# Designing a minibinder against a Proteus acetyltransferase

The target was a probable acetyltransferase from Proteus, possibly a single domain of it.

Target sequence: MRIECYSWSDVSEQILEQAIALQNSAFEDMKGNFYQVDIPYKLVLAIDDNQVIGHVAVYLRDVYLDSFPETIGILSCVVVAHKYRGKGVAASLIKMAHAILKEHSVNFSILFAVSHAYYLSSGYIPMKNLTRFIENNEKKEFIYDGGMVCELGSQNWNVNILELNGEVV

Starting binder sequence: MLKNMKVQARYSKKYLEKQGVDVKKYDKLFKEFLEEAEGLDFEEINKLNRAYQKAVKKLIEEK

This is the structural model for those sequences.
Amino acid sequence: MRIECYSWSDVSEQILEQAIALQNSAFEDMKGNFYQVDIPYKLVLAIDDNQVIGHVAVYLRDVYLDSFPETIGILSCVVVAHKYRGKGVAASLIKMAHAILKEHSVNFSILFAVSHAYYLSSGYIPMKNLTRFIENNEKKEFIYDGGMVCELGSQNWNVNILELNGEVV
Amino acid sequence: MLKNMKVQARYSKKYLEKQGVDVKKYDKLFKEFLEEAEGLDFEEINKLNRAYQKAVKKLIEEK
């Protein structure tokens, strides 16, 4: 098993189709609707025997943190094939994703988890701030239950309001 | 860039069809998006994609 990083333009059609199939199997509500909000900056894939068995999409987004503009990283659609679970694959995918974000001088990585326990070992903590975002062309604002943040550098997450400037990815 | 957006669009179209969206209107929006996106860089395409996705969302609202 190896971890590979692809830009959107560099990923082959065959690999991309496998990545989509993996996501379809894990996220029934989103079937066929992946990568629609933003275009991923990078795809980080776990590959075994020429098969995509793990995925995370890495996004860069220009947001406002308490009205100050900043580019943050957003990780989305973290999935590991069922037979490969419990082997640290997700942690390896996130480690690579965070290396990519650090190389781009990003201070924060966020995600929106169903269960935040999976991400604590990767340095994520629950976000306690309001999140402003778009859903179905409507502006929404609330403390997002599954929202988590990881500090990638020396900056602390002292944010009261996160303005996502768009939909959750 | 655009080749992989076409791959993704095949899956998105199936999803939208299940939601009752008029796929002919979707095809027109996607064709227009591809024509406008030709030759643009990543940041420019990302901005164009936001406008395109807003139009697609309106098709969903119509159904």
């Amino acid at each position: 098993m190896r971890i590979e990083c692809y830009s959107w333009s560099d990923v082959s059609e065959q690999i991309l189709e496998q990545a989509i199939a993996l996501q379809n199997s894990a996220f029934e509500d989103m079937k066929g609707n992946f990568y629609q909000v933003d275009i991923p900056y990078k795809l980080v894939l776990a590959i075994d025997d020429n098969q995509v068995i793990g995925h995370v999409a890495v996004y860069l987004r220009d947001v406002y943190l308490d009205s100050f503009p900043e580019t943050i990283g957003i990780l989305s659609c973290v999935v590991v094939a069922h037979k490969y679970r419990g082997k640290g694959v997700a942690a390896s995918l996130i480690k690579m994703a965070h290396a990519i974000l650090k190389e781009h001088s990003v201070n924060f990585s966020i995600l929106f988890a169903v269960s935040h326990a999976y991400y604590l070992s990767s340095g994520y903590i629950p976000m306690k701030n309001l999140t402003r975002f778009i859903e179905n062309n409507e502006k929404k604002e609330f403390i997002y239950d599954g929202g988590m943040v990881c500090e990638l550098g020396s900056q602390n997450w002292n944010v009261n309001i996160l303005e996502l400037n768009g939909e959750v990815v | 860039m655009l080749k992989n957006m076409k791959v993704q669009a095949r899956y998105s179209k199936k999803y939208l069809e299940k939601q009752g969206v008029d796929v002919k209107k979707y095809d027109k929006l996607f064709k227009e998006f591809l024509e406008e996106a030709e030759g643009l860089d990543f940041e420019e395409i990302n901005k164009l994609n936001r406008a395109y996705q807003k139009a697609v969302k309106k098709l969903i609202e119509e159904k």

All structures and outcomes here come from computation, not from an assay.

## Contacts along binder helices 1 and 3

In trial 1, with Y11L+N46Q in place, the binder was predicted to underperform the reference, initially the starting design. Binder Y11 had rested on target I20 and G32, and binder N46 had hydrogen-bonded to the backbone of target I39. The variant could not be placed reliably, so its contacts were unknown. Losing the ring or lengthening the amide could each have disturbed the fit.

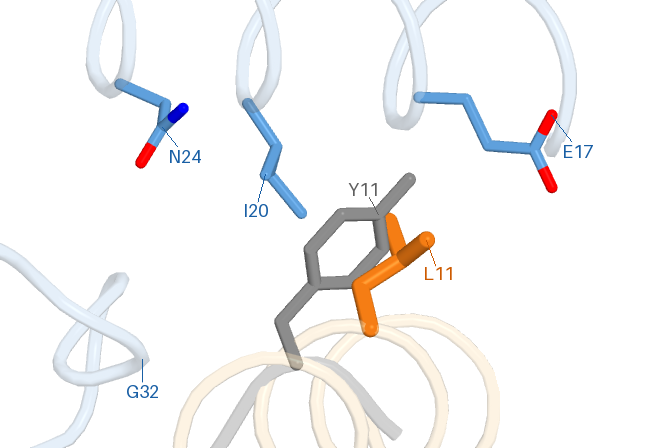
Binder mutation Y11L near target E17, I20, N24 and G32, with the old side chain gray, the new one orange and target residues blue. Here and below, any dashes link polar atoms that lie close in one sampled model; the text counts only contacts that most of the models share.

In trial 2, with R10Y+F42K, predicted binding came out far weaker than for the reference, and no dependable pose emerged. Binder R10 had formed salt bridges with target E13 and E17, while binder F42 had covered target I39, P40 and Y41. The mutations removed a complementary charge and put a charge against a nonpolar patch, both plausible costs.

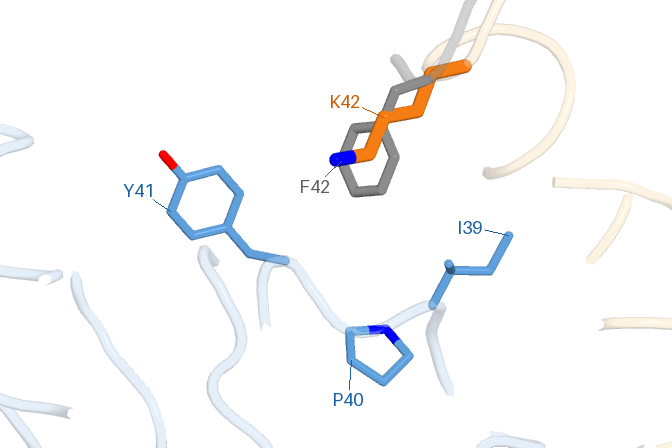
Binder mutation F42K near target I39, P40 and Y41.

Trial 3 checked Y15T+N46E in silico, and it looked like a major downgrade. Binder Y15 had lain along target loop residues K31, G32 and N33. The new pose was uncertain, but threonine offers much less surface, and glutamate cannot donate a hydrogen bond to the target backbone as asparagine can.

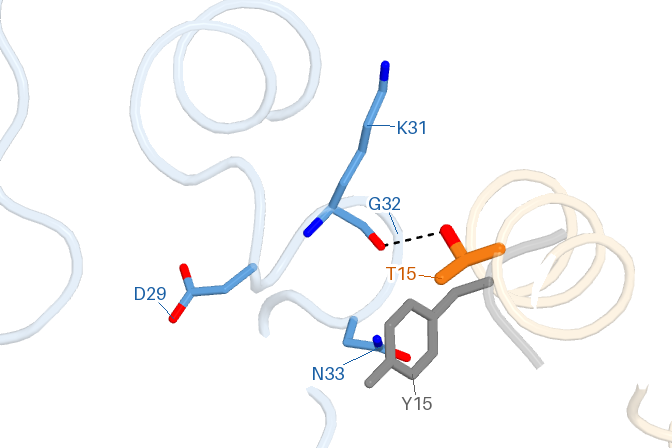
Binder mutation Y15T near target D29, K31, G32 and N33.

In trial 4, M1F+I45L left predicted affinity about unchanged. Binder F1 kept methionine's packing on target W8 and I39 but lost its backbone hydrogen bond to W8. Binder L45 only grazed target I39, which isoleucine had packed against. A few contacts elsewhere also disappeared, apparently at little net cost, and the reference stayed.

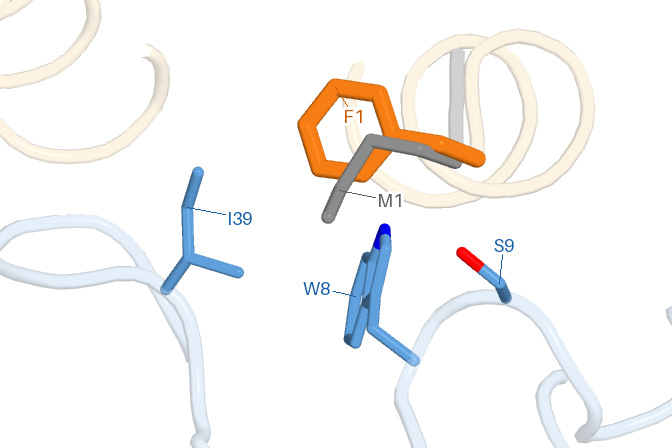
Binder mutation M1F near target W8, S9 and I39.

In trial 5, with Y15L+Q53T in place, the binder was predicted to fall short of the reference, and its placement was unreliable. Binder Q53 had packed on target Q36 and hydrogen-bonded to both its side chain and backbone. Threonine may have been too short to do this, and leucine lacked the flat face of binder Y15.

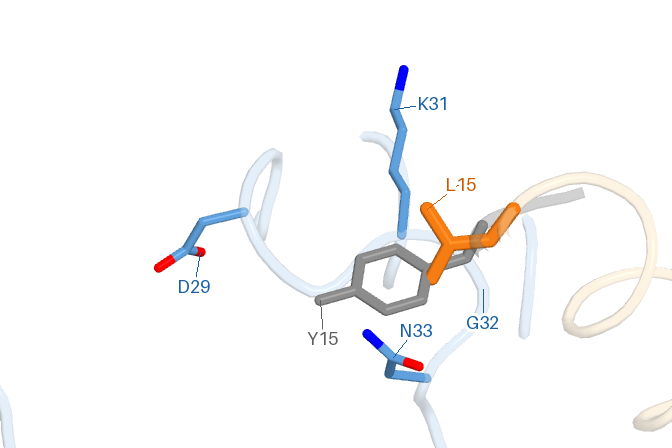
Binder mutation Y15L near target D29, K31, G32 and N33.

In trial 6, with K3V+K58R, computed binding came out far weaker, with no trustworthy pose. Binder K3 had made no persistent target contact, and binder K58 had only brushed target N137. These contacts did not explain the loss.

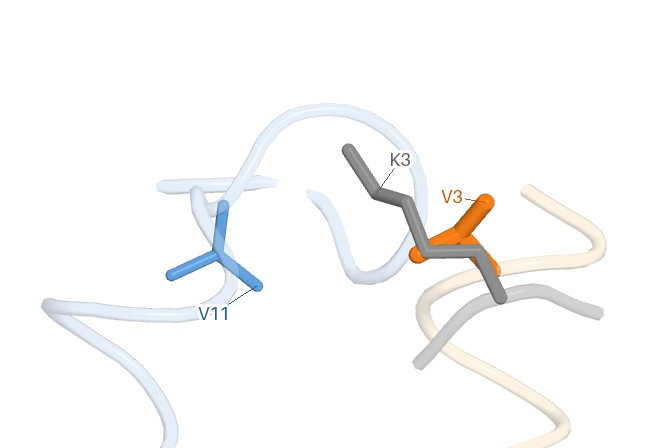
Binder mutation K3V near target V11, with the variant laid onto the earlier design's pose.

## Around target W8 and the G32–I39 loop

Trial 7 tested M5F+Y15W in silico; it looked like an upgrade and became the reference. Binder F5 packed on target W8 and I39, as methionine had. Binder W15 lay on target G32 and N33 but gave up K31, while binder M1 shifted from target W8 and I39 to S9. Broad, rigid rings may have fitted these surfaces better, though neither mutation could be credited alone.

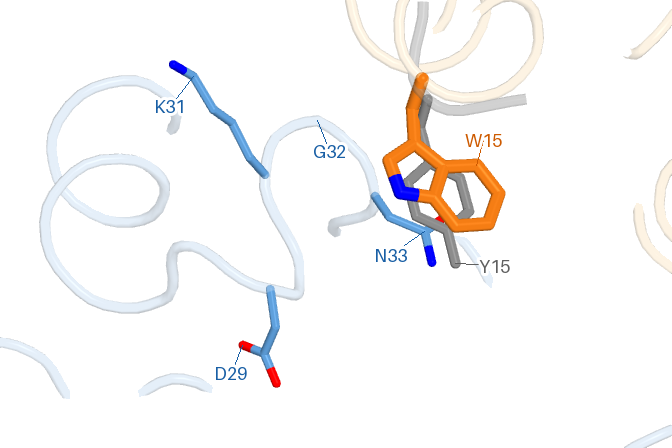
Binder mutation Y15W near target D29, K31, G32 and N33.

In trial 8, F5E+Y11W severely compromised predicted affinity, and the complex could not be modelled with confidence. Glutamate put a charge where binder F5 had met the nonpolar faces of target W8 and I39. Tryptophan may also have been too bulky for tyrosine's place against target I20 and G32.

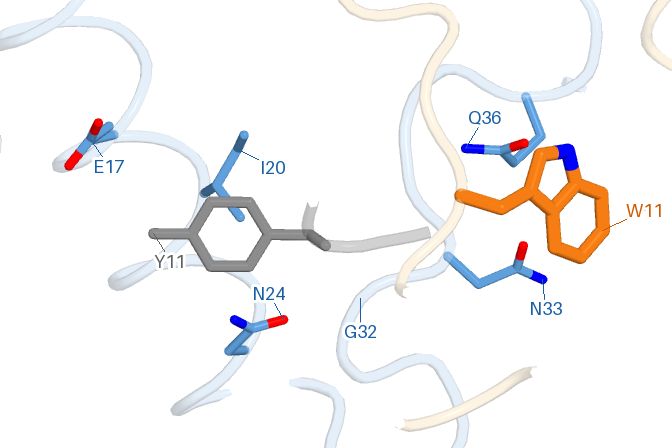
Binder mutation Y11W near target E17, I20, N24, G32, N33 and Q36, with the variant laid onto the earlier design's pose.

In trial 9, with Q8V+N49H in place, the binder was predicted to outperform the reference by a wide margin, and it took over that role. Binder Q8 had packed on target W8 and Y35 and hydrogen-bonded to Q36 and the F34 backbone; valine kept only the W8 packing. Binder H49 retained asparagine's packing on target I39 and its bond to the V37 backbone, and added packing on Q36. Elsewhere, binder Y11 gained a hydrogen bond to target E17, binder M1 returned to target W8, and binder N46 met target D38.

Burying a polar group means stripping away its water, so a small nonpolar residue can serve better despite making fewer bonds. That may have happened here, although histidine could equally have supplied the gain.

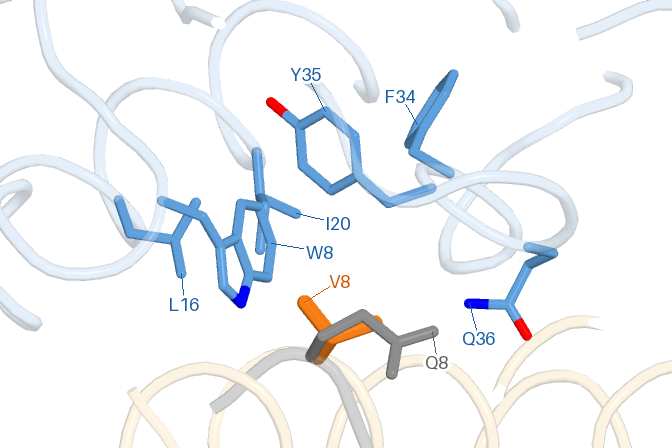
Binder mutation Q8V near target W8, L16, I20, F34, Y35 and Q36.

## Facing the target's E13–I20 helix

In trial 10, with Y11M+Q53M, predicted binding came out far weaker than for the reference. Binder M11 packed on target E17 and I20 but lost the E17 hydrogen bond and the G32 contact. Binder M53 touched target Q36 without bonding to it. The backbone hydrogen bond between binder S12 and target G32 also vanished, suggesting a looser hold on the loop.

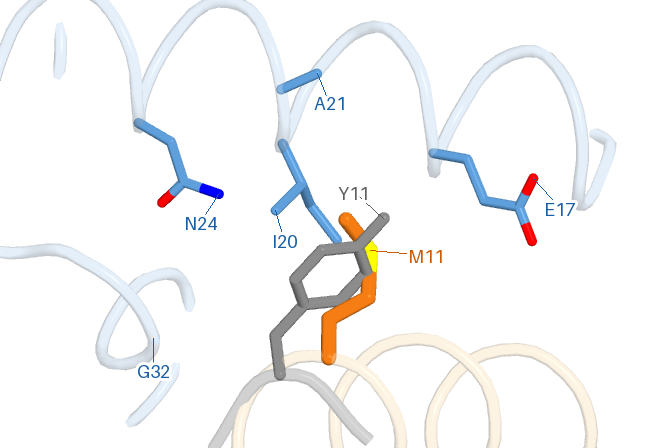
Binder mutation Y11M near target E17, I20, A21, N24 and G32.

Trial 11 examined K3Y+F5L in silico, and it looked like a steep downgrade. Binder Y3 added a hydrogen bond to lysine's packing on target E13, and binder L5 still touched target W8 and I39. Binder R10 gained a salt bridge to target E13, while binder V7 and Y11 lost contacts with target E17. These trades did not readily explain so large a drop, though leucine may have fitted less closely than phenylalanine.

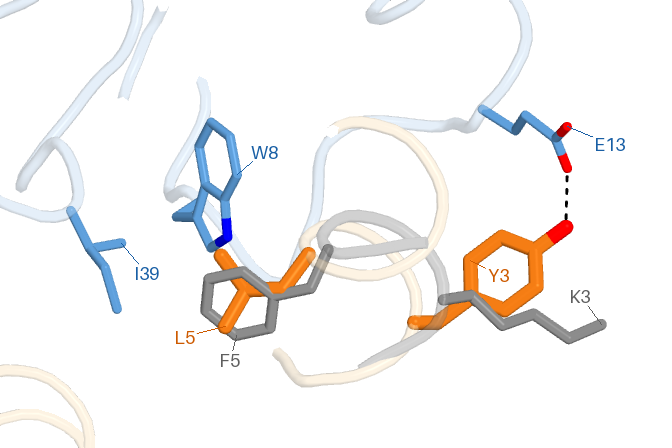
Binder mutations F5L and K3Y near target W8, E13 and I39.

In trial 12, Y11V+K58A sharply reduced predicted affinity. The binder's new valine reached only target I20, and its alanine gave up a marginal contact with target N137. Binder S12 and K57 lost their hydrogen bonds to the backbones of target G32 and Q36, respectively. The missing ring was a plausible cause, but position 58 had also changed in the costly trial 6.

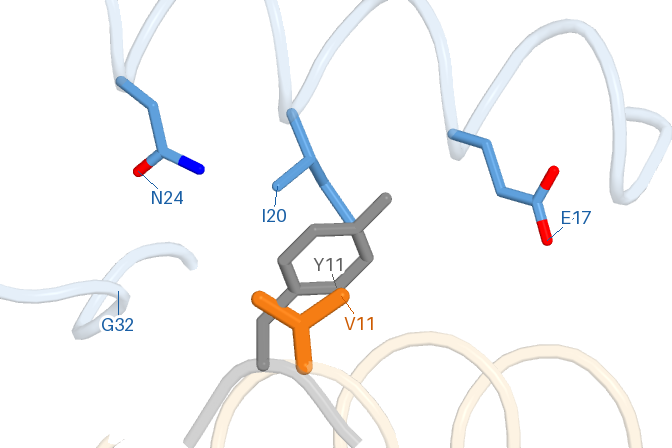
Binder mutation Y11V near target E17, I20, N24 and G32.

In trial 13, with N4L+V7Y in place, the binder was predicted to fall far behind the reference. Binder N4 had hydrogen-bonded to the backbones of target W8 and V11, whereas leucine could only pack on them. Binder Y7 left target E13 and reached I20, and binder R10 and Y11 lost their polar links to target E17. The larger ring may have crowded its neighbours.

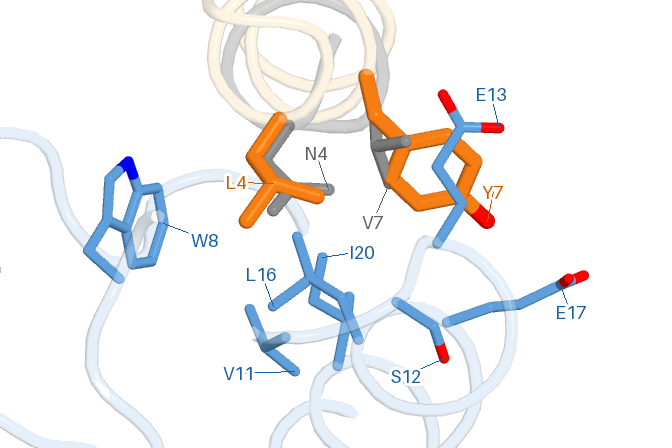
Binder mutations N4L and V7Y near target W8, V11, S12, E13, L16, E17 and I20.

In trial 14, with Y11S+W15R, modelled binding came out weaker. Binder S11 scarcely reached target I20 and G32. Binder R15 kept tryptophan's packing partners and added hydrogen bonds to target N33 and the G32 backbone, but binder S12 and K57 again lost their bonds to the target backbone. The new bonds apparently did not make up for these losses and two missing rings.

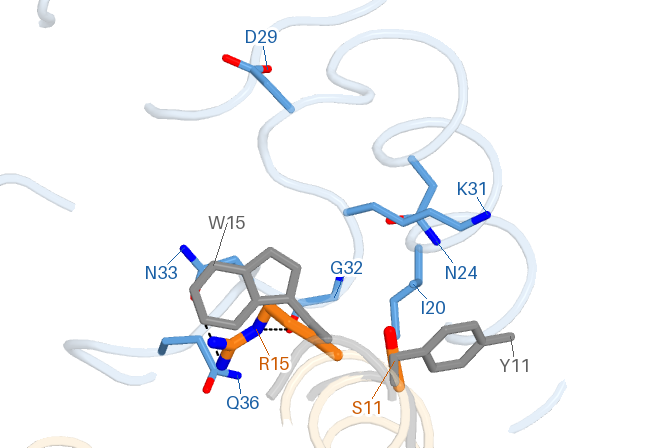
Binder mutations W15R and Y11S near target I20, N24, D29, K31, G32, N33 and Q36.

Trial 15 checked Y11I+Q53N in silico, and it looked like a downgrade. Binder I11 kept only target I20, and the shorter binder N53 touched target Q36 without a hydrogen bond. Binder W15 and H49 gained bonds to the target backbone, but binder S12 and K57 lost theirs. Tyrosine's reach to target G32 may have helped seat the loop.

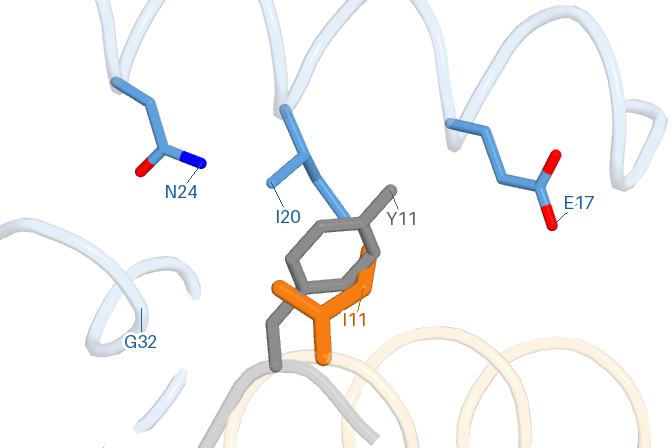
Binder mutation Y11I near target E17, I20, N24 and G32.

## The two ends of the interface

In trial 16, N4T+K54R boosted predicted affinity and became the reference. Binder T4 kept the packing on target W8 and L16 and the bond to the W8 backbone, exchanging the V11 backbone bond for one to the W8 side chain. Binder K54 had packed on target N137, whereas arginine only skimmed target E167. Threonine's new bond may have helped, but it was not tested alone. Binder Y11 lost its bond to target E17, suggesting that this bond was dispensable.

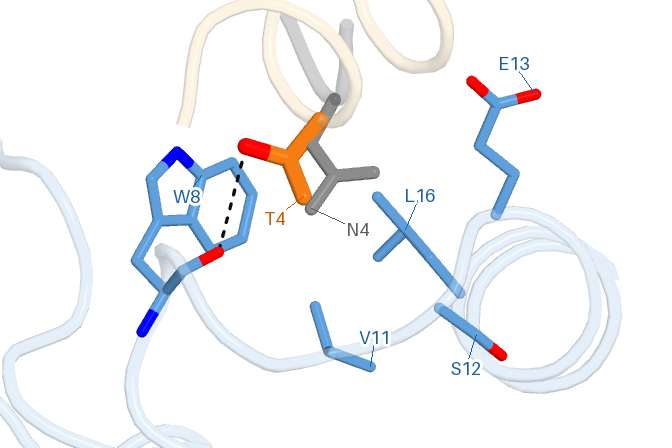
Binder mutation N4T near target W8, V11, S12, E13 and L16.

## The interface as a whole

The best design carried N4T+M5F+Q8V+Y15W+N49H+K54R. It was predicted to bind far better than the starting design, with a confidently modelled interface.

Final binder sequence: MLKTFKVVARYSKKWLEKQGVDVKKYDKLFKEFLEEAEGLDFEEINKLHRAYQRAVKKLIEEK

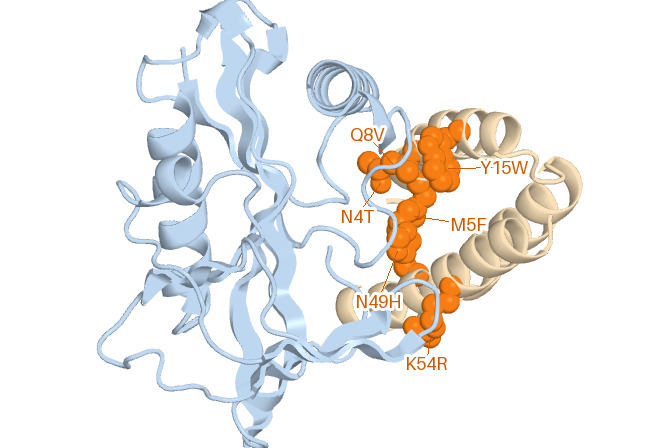
The final complex, with the target pale blue, the binder pale orange and side chains that differ from the start as orange spheres.

Since mutations came in pairs, preferences at single positions remain inferences. On binder helix 1, the predictions favor a nonpolar cluster around target W8, with an aromatic F5 and a compact V8, beside a small hydrogen-bonding T4. They favor a small V7 against target L16 and a positive R10 opposite target E17. Binder Y11 spans target I20 and G32, and every variant replacing it fared worse. Binder S12 bonds to the target G32 backbone, and a broad ring at binder position 15 suits the adjoining loop.

On binder helix 3, the predictions favor nonpolar F42 and I45 over target I39, with hydrogen-bond donors N46, H49 and Q53 along the target's Q36–I39 stretch. Binder R50 and K57 complement target D38 and E167, though neither was varied.

The predictions argue against charges at binder positions 5 and 42, bulk at 7, loss of the rings at 11 and 15, and loss of hydrogen bonding at 4 and 53. They also give no reason to treat peripheral positions such as 3 and 58 as free to change, or to assume that extra hydrogen bonds make a better design.